An acidic protein surface poses a chemical problem for an antibody. Its carboxylates are comfortable in water, and covering the nonpolar side chains among them means displacing some of that water and making up for the loss. The target here is such a protein, the glycine cleavage system H protein from Gammaproteobacteria, and the binder is an antibody Fv.

Target sequence: MSNIPAELKYVKSHEWIRVEDDGTVTVGVTDYAQQQLGDVVFVELPEVDTEVGDGDDIAVVESVKAASDIYAPLPGKIIAVNEALVDAPEKVNEDPYGEAWFFRMELANADDLNELLSADDYAAECE

Starting design: VH: QVQLVQSGAEVKKPGASVKVSCKASGYTFTKYNINWMRQAPGQGLEWMGWIMPYIGITKYADKFQGRVTFTLDTSISTAYMELSRLRSDDTAVYYCARLFHLGSYLDYWGQGTLVTVSS VL: DVVMTQSPLSLPVTLGQPASISCRSSQSLSESYFSSSLHWYLQKPGQSPQLLIYKISNRASGVPDRFSGSGSGTDFTLKISRVEAEDVGVYYCMQRLESTFTFGQGTKLEIK

The predicted pose of the binder on its target:
Amino acid sequence: MSNIPAELKYVKSHEWIRVEDDGTVTVGVTDYAQQQLGDVVFVELPEVDTEVGDGDDIAVVESVKAASDIYAPLPGKIIAVNEALVDAPEKVNEDPYGEAWFFRMELANADDLNELLSADDYAAECE
Amino acid sequence: QVQLVQSGAEVKKPGASVKVSCKASGYTFTKYNINWMRQAPGQGLEWMGWIMPYIGITKYADKFQGRVTFTLDTSISTAYMELSRLRSDDTAVYYCARLFHLGSYLDYWGQGTLVTVSS
Amino acid sequence: DVVMTQSPLSLPVTLGQPASISCRSSQSLSESYFSSSLHWYLQKPGQSPQLLIYKISNRASGVPDRFSGSGSGTDFTLKISRVEAEDVGVYYCMQRLESTFTFGQGTKLEIK
Repeated sequence: MSNIPAELKYVKSHEWIRVEDDGTVTVGVTDYAQQQLGDVVFVELPEVDTEVGDGDDIAVVESVKAASDIYAPLPGKIIAVNEALVDAPEKVNEDPYGEAWFFRMELANADDLNELLSADDYAAECE
Repeated sequence: QVQLVQSGAEVKKPGASVKVSCKASGYTFTKYNINWMRQAPGQGLEWMGWIMPYIGITKYADKFQGRVTFTLDTSISTAYMELSRLRSDDTAVYYCARLFHLGSYLDYWGQGTLVTVSS
Repeated sequence: DVVMTQSPLSLPVTLGQPASISCRSSQSLSESYFSSSLHWYLQKPGQSPQLLIYKISNRASGVPDRFSGSGSGTDFTLKISRVEAEDVGVYYCMQRLESTFTFGQGTKLEIK
């Protein structure tokens, strides 16, 4: 059973999304995703200022077992990346919803948040 | 400009070992996995395994487990493949290739190294 | 283990005519929680393999638009709309499933 915080939004590709007070979003991988990957040893992050479309694969998380591409959950622009995660990829396993955030973005259209899954809907995707 | 340059052709006797080098340039060597493949004369491509240069972890295809060893010298951006207890059916061209992690495909290949095993 | 099966293994084609190569995986790529996709490589006579199509349908840099890829699940297709002389060679599909990589047997394209 994986942890699925009720306050976050989700996508089927196993990214979580936190809506920040300023309307930007923070994105990472779910506890379910890190459990499926096992021990994470490599992370590659997008470049700041990259324009992304819905579903673009823009980052990578890799374990000794497998790799998972990380998809942009919505169209927008990358405004920050978690550089510390590149040096400490094991944080993906240890604190997926906190220290192991991957990137932040400005959304092209704030109404696109309505396309994201609730925690309950995402929990159904994991079963 | 990404380039992978392999060592020259080798002729070996059965029972010997061979070590093929793959020198990388034009990119940050430790950022991309190196995969090894071989191709026997008139045959298709066969995956042998990979090495992660960042941490040195390896994966070997089951067929080669116990006979193949991948190593690195990161100071000269070079990967090595050593195959031991050679047999005549190990005669092949051996390739290294760089893994592009996003999507997991082999974007740049070495020129190949012919290893001939004959008595 | 995943088996990648290409059809046909030998493909003689008249210049200017279309060609189609099939690749079938013994396991569905969409059933994994991990990223898995299907890629195509071309090995021209006397050369190393080179990336042709990545992630099912994306052409590698410098690849003409007469090459296209499609498919899902277990069935994938590479098409050449009009075969040219420089298209001669052996075409391979490849995928990663978890930590392992598997090639198809290869399809040798020749001009007849």

Binder residues carry H: for the heavy chain or L: for the light chain, and target residues have no prefix. Numbering is sequential along each chain and follows no antibody scheme. All structures and outcomes are computed predictions, and none has been checked by experiment. Each step is made on the best design so far, called the reference, and compared with it.

The first step is H:N33H, in CDR-H1. The starting design cannot be placed reliably on the target, so H:Asn33 has no assignable contacts. Given H:N33H, the variant is expected to surpass the reference in binding the target. The histidine forms a hydrogen bond to Glu62, which may help settle the antibody in one orientation. The replacement is carried forward.

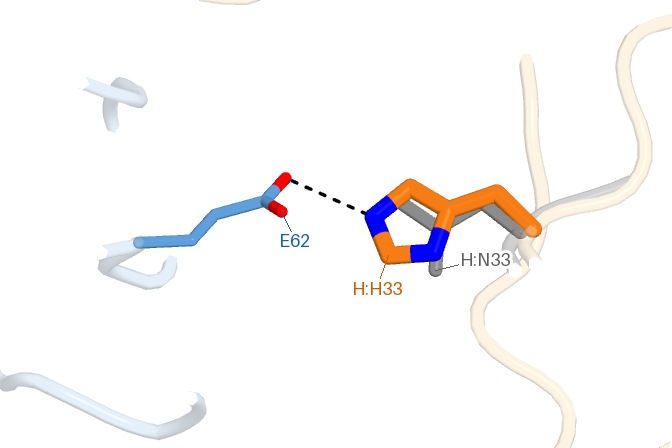
H:N33H beside Glu62, with the old side chain in gray, the new one in orange and the target in blue. Each close-up shows one of several predicted models, with close polar atoms joined by dashes; the discussion ignores those that don't recur across predictions.

Next, L:Y33F removes the hydroxyl from a CDR-L1 tyrosine that rests against the target's Tyr32. This variant shows better predicted binding and becomes the reference. The phenylalanine keeps Tyr32 and also reaches His14, Ala33 and Gln36, although neighboring L:Phe34 loses touch with Lys65. Without a hydroxyl to accommodate, the ring probably fits more closely against this largely helical patch.

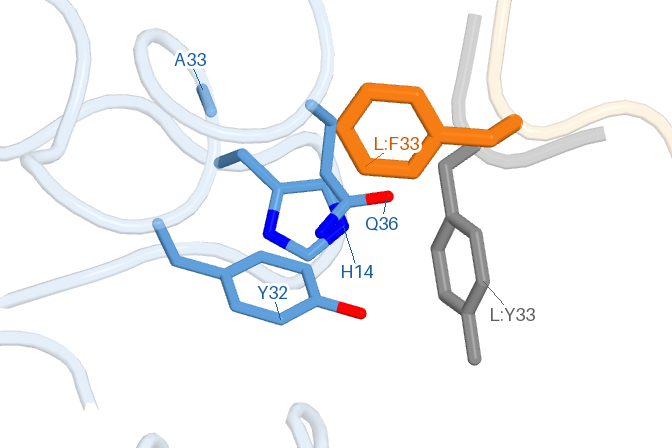
L:Y33F with His14, Tyr32, Ala33 and Gln36.

L:S99L changes a CDR-L3 serine that lies against Lys65 and shares a backbone-to-backbone hydrogen bond with it. The computed verdict is neutral for binding, so serine stays. Leucine touches Lys65 and Ala66 but gives up the backbone bond. Elsewhere, H:His101 gains a hydrogen bond to Glu62 and L:Ser35 loses its bond to Ser68. The gains and losses seem to cancel.

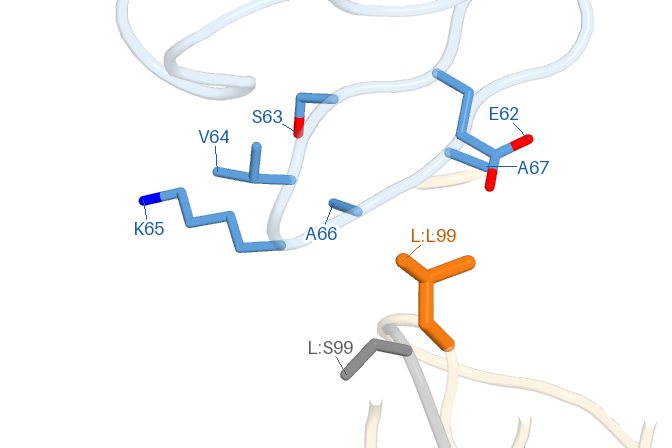
L:S99L beside the target stretch from Glu62 to Ala67.

H:Y54K/H:F100I alters two loops at once. H:Tyr54, in CDR-H2, only grazes Asp87, and H:Phe100, in CDR-H3, makes no consistent target contact. With this pair, the variant is expected to outperform the reference, and both replacements are kept. H:Lys54 donates a hydrogen bond to the Val86 backbone, while H:Ile100 still has no regular partner on the target. The light chain also shifts, with L:Arg96 trading a salt bridge to Glu62 for contact with Ala67. Lysine is a plausible fit near Asp87, but isoleucine could act indirectly through loop shape, so neither can take the credit alone.

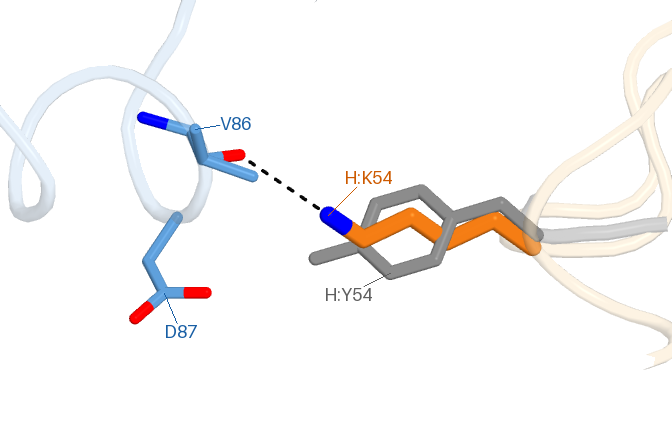
H:Y54K with Val86 and Asp87.

H:H33N restores the starting asparagine in place of the histidine that bonds to Glu62. The variant shows better modelled binding and is adopted. Asparagine only brushes Glu62, so the contacts do not explain the gain. Three other positions have changed since histidine was introduced, which suggests that the preference at this position depends on the rest of the interface.

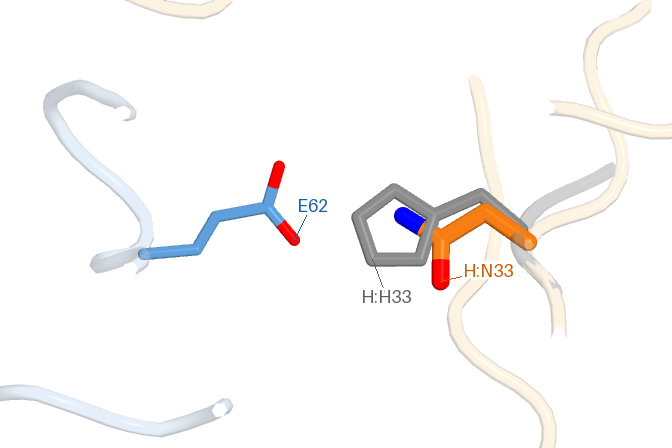
H:H33N beside Glu62.

H:L102D replaces a CDR-H3 leucine nestled against Asp57, Ile58, Ala59, Val60 and Asp69. The change is predicted to be strongly destabilizing for binding, and leucine is retained. No reliable bound arrangement emerges for the variant. Aspartate is close to leucine in shape, so the likely trouble is chemical: it removes nonpolar surface and brings a negative charge close to the target's own aspartates.

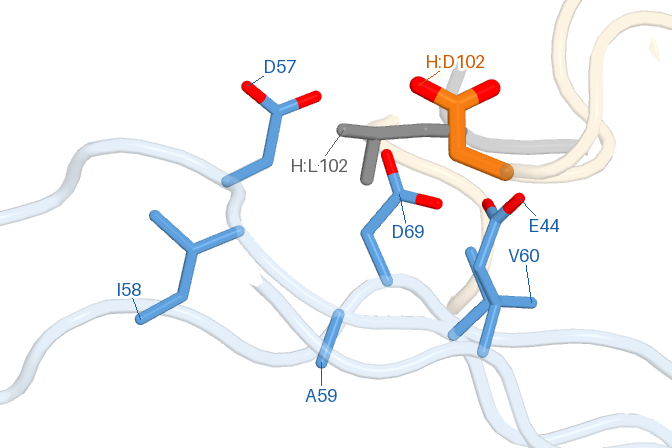
H:L102D laid onto the reference pose, with Glu44, Asp57 to Val60, and Asp69.

In the same loop, H:S104G removes the side chain of a serine that has no persistent contact with the target. Given this replacement, the variant is expected to roughly equal the reference, which stays as it is. Glycine makes no steady contact either. Elsewhere, L:Ser35 gains a backbone bond with Ala67 and L:Arg96 a salt bridge with Glu62, without evident benefit. The serine side chain appears to contribute little.

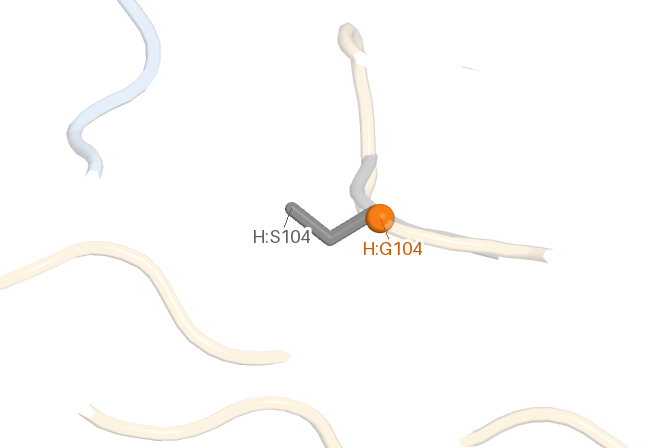
H:S104G, with no target residue near enough to draw.

H:K54H exchanges the lysine that bonds to the Val86 backbone. The variant shows essentially unchanged predicted binding, and lysine stays. Histidine bonds to the Val41 backbone instead and leans on Phe42, while H:Met52 moves from Phe42 to Glu62. This position can apparently serve about equally well through different backbone partners.

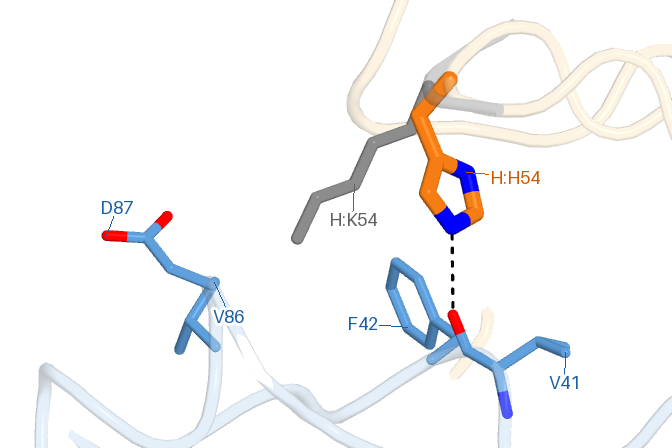
H:K54H with Val41, Phe42, Val86 and Asp87.

L:F34L acts on a CDR-L1 ring that sits against Gln36, Leu37 and Ala66. The computed verdict is destabilizing for binding, so phenylalanine is kept. Leucine holds Leu37 and Ala66 but misses Gln36, and adjacent L:Phe33 loses Tyr32. A new salt bridge from L:Arg96 to Glu62 does not make up the difference. The larger, flatter ring probably both covers more of the helix and supports its neighbor.

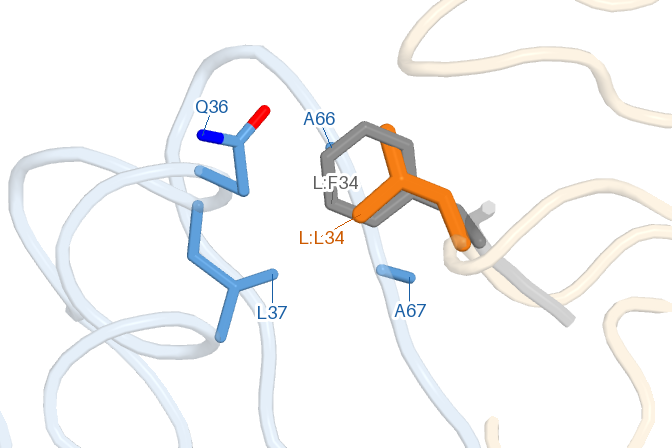
L:F34L with Gln36, Leu37, Ala66 and Ala67.

H:W50L replaces a CDR-H2 tryptophan that makes only glancing contact with Val64. With leucine there, the variant is expected to fall far short of the reference and is set aside. Leucine has no steady target contact. H:Lys54 and L:Ser35 lose their bonds to the backbones of Val86 and Asp69, respectively, while H:Lys59 picks up Glu62 and Ser63. Changes across both chains suggest that the bulky tryptophan holds the binding loops in position, a role its direct contact would hardly reveal.

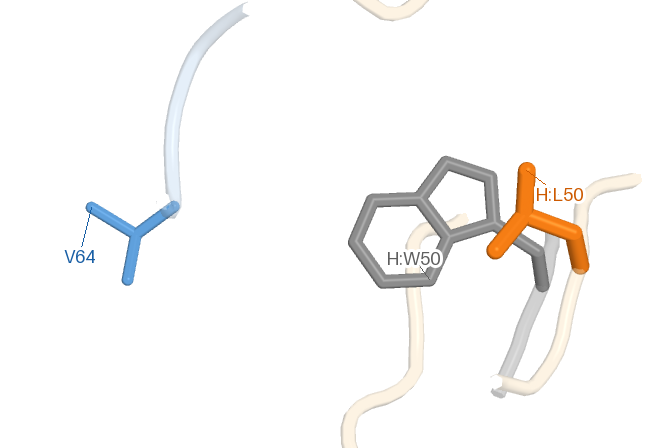
H:W50L beside Val64.

H:L102Y puts an aromatic ring where leucine meets Asp69 and the stretch from Asp57 to Val60. The variant shows much poorer predicted binding, and leucine remains. Tyrosine forms hydrogen bonds to the side chain and backbone of Asp57 and still touches Val60, but Ile58, Ala59 and Asp69 are lost. The long, rigid ring probably cannot sit where leucine does, and the added bonds seem a poor exchange for that fit.

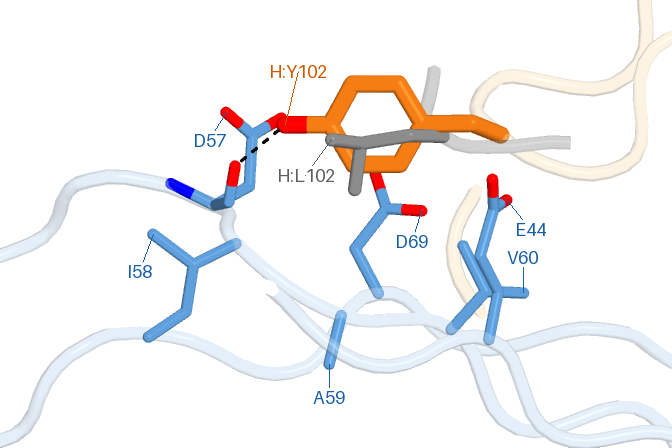
H:L102Y with Glu44, Asp57 to Val60, and Asp69.

L:S99Q lengthens the CDR-L3 serine, which in the present reference bonds to the Val64 backbone and touches Lys65. The change is predicted to be stabilizing for binding and is carried forward. Glutamine forms hydrogen bonds to Glu62 and the Ser63 backbone while lying along Val64, Lys65 and Ala66. H:Lys54 also gains a salt bridge with Asp87. Since leucine brought no gain here, the advantage likely comes from combining reach with an amide that can donate hydrogen bonds.

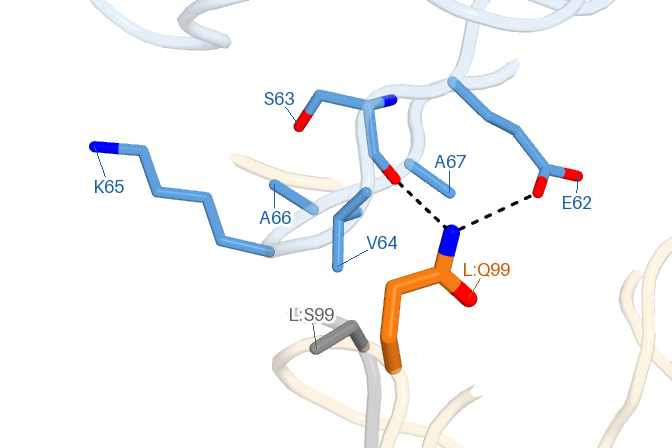
L:S99Q beside the target stretch from Glu62 to Ala67.

H:N33R introduces a positive charge where asparagine lightly touches Glu62. Given H:N33R, the variant is expected to bind far less well than the reference, so asparagine stays. Arginine does form a salt bridge with Glu62, and H:Ile57 gains contact with Val64, so the contacts leave the loss unexplained. One possibility is that arginine is too large or too costly to strip of water in a space that accepts asparagine or histidine.

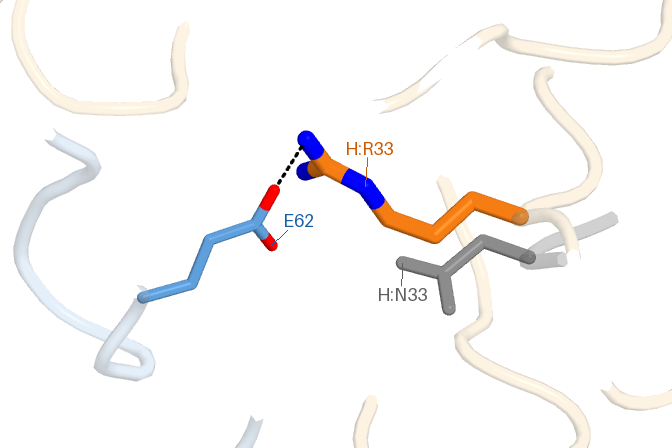
H:N33R beside Glu62.

L:S35R replaces a CDR-L1 serine that pairs backbone to backbone with Ala67, touches Asp69 and bonds to the Asp69 backbone. The variant shows about the same modelled binding and is not adopted. Arginine gives up those contacts and rests on Tyr71, while L:Arg96 takes up contact with Ala67, including a bond to its backbone. That handover may be why the loss costs so little.

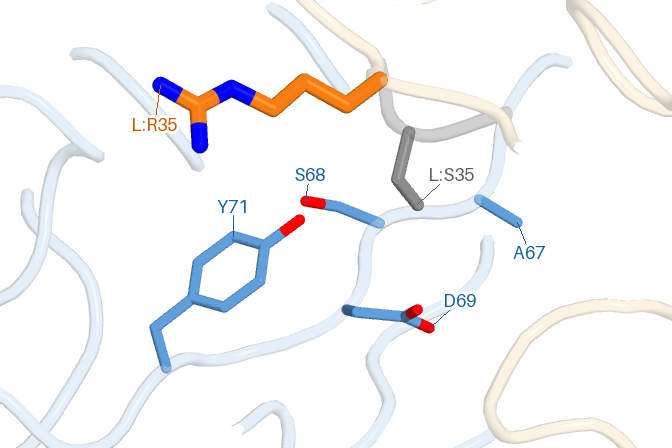
L:S35R with Ala67, Ser68, Asp69 and Tyr71.

L:Q99D exchanges the glutamine that bonds to Glu62 and Ser63 and runs along Val64 to Ala66. The computed verdict is strongly destabilizing, and glutamine is retained. Aspartate contacts only Lys65, through packing and a backbone bond. H:Lys54 loses its salt bridge with Asp87, although L:Arg96 gains one with Glu62. Aspartate is shorter than glutamine and has no side-chain donor, and repulsion from Glu62 probably adds to the penalty.

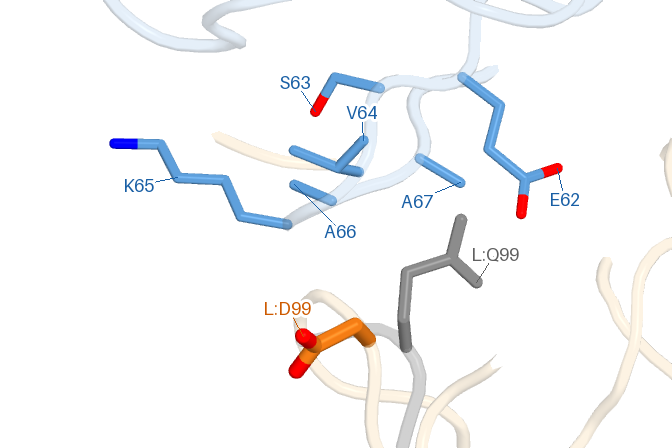
L:Q99D beside the target stretch from Glu62 to Ala67.

L:E98D shortens a CDR-L3 glutamate that only just reaches Lys65. With this replacement, the variant is expected to match the reference, and glutamate stays. Aspartate's contact with Lys65 is equally marginal. With the charge preserved and so little contact at stake, side-chain length seems unimportant here.

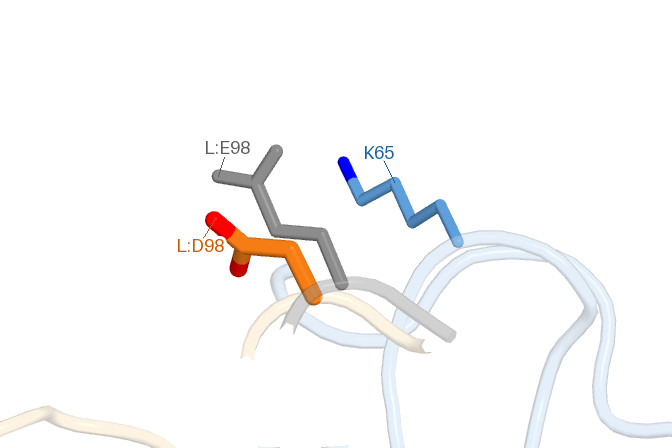
L:E98D beside Lys65.

H:L102R/L:Q99V changes both the leucine that covers Asp57 to Val60 and Asp69 and the glutamine that engages Glu62 to Ala66. The variant shows poorer predicted binding, and neither replacement is kept. Arginine touches Asp57, Ile58 and Val60 and bonds to the Ile58 backbone, but loses Ala59 and Asp69. Valine touches Lys65 and Ala66 without glutamine's hydrogen bonds. Either could account for the decline. It is milder than with aspartate or tyrosine at H:102, perhaps because a flexible, positive side chain is easier to accommodate among acidic residues.

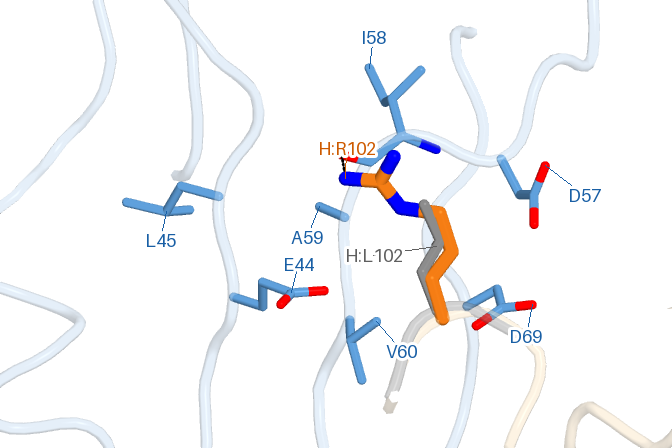
H:L102R with Glu44, Leu45, Asp57 to Val60, and Asp69.

The best design in the series is the reference established by L:S99Q. It differs from the start by H:Y54K/H:F100I/L:Y33F/L:S99Q, with H:33 back at asparagine. It is predicted to bind far better than the start, and its interface is modelled with confidence.

Final design: VH: QVQLVQSGAEVKKPGASVKVSCKASGYTFTKYNINWMRQAPGQGLEWMGWIMPKIGITKYADKFQGRVTFTLDTSISTAYMELSRLRSDDTAVYYCARLIHLGSYLDYWGQGTLVTVSS VL: DVVMTQSPLSLPVTLGQPASISCRSSQSLSESFFSSSLHWYLQKPGQSPQLLIYKISNRASGVPDRFSGSGSGTDFTLKISRVEAEDVGVYYCMQRLEQTFTFGQGTKLEIK

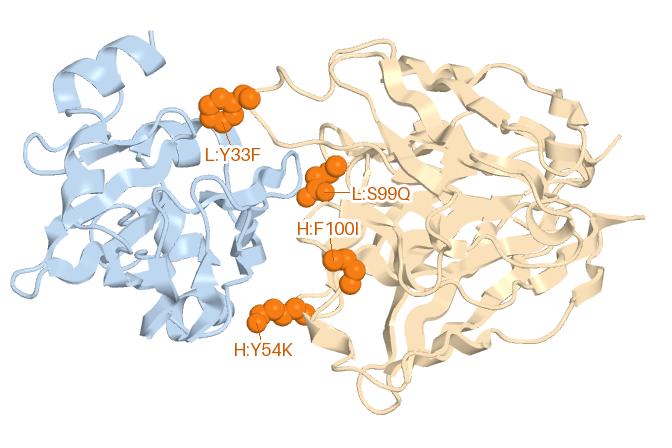
The whole final complex, with the target in pale blue, the binder in pale orange and side chains that differ from the start as orange spheres.

Against this target, the predictions favor closely fitted nonpolar side chains together with neutral hydrogen-bond donors. H:102 does best as leucine, lying on the strand from Ile58 to Val60. Phenylalanines are favored at L:33 and L:34, against the helix bearing Tyr32, Gln36 and Leu37. L:99 does best as glutamine, which can follow the Ser63 to Ala66 loop and bond to Glu62. H:50 is best left as tryptophan, apparently as a support for the loops.

Around these positions, the modelled interface has H:Met52, H:Ile55 and H:Ile57 covering Val41, H:His101 bonding to Glu62, and L:Lys55 pairing with Asp57, although none of these was varied. H:Lys54 engages Val86 and Asp87, but histidine did about as well when tried there. H:104, L:35 and L:98 also tolerated their replacements.

The predictions argue against aspartate at H:102 or L:99, tyrosine at H:102, arginine at H:33, and shrinking the rings at H:50 or L:34 to leucine. Even on this acidic surface, they favor preserving a close fit over adding a salt bridge or hydrogen bond at its expense.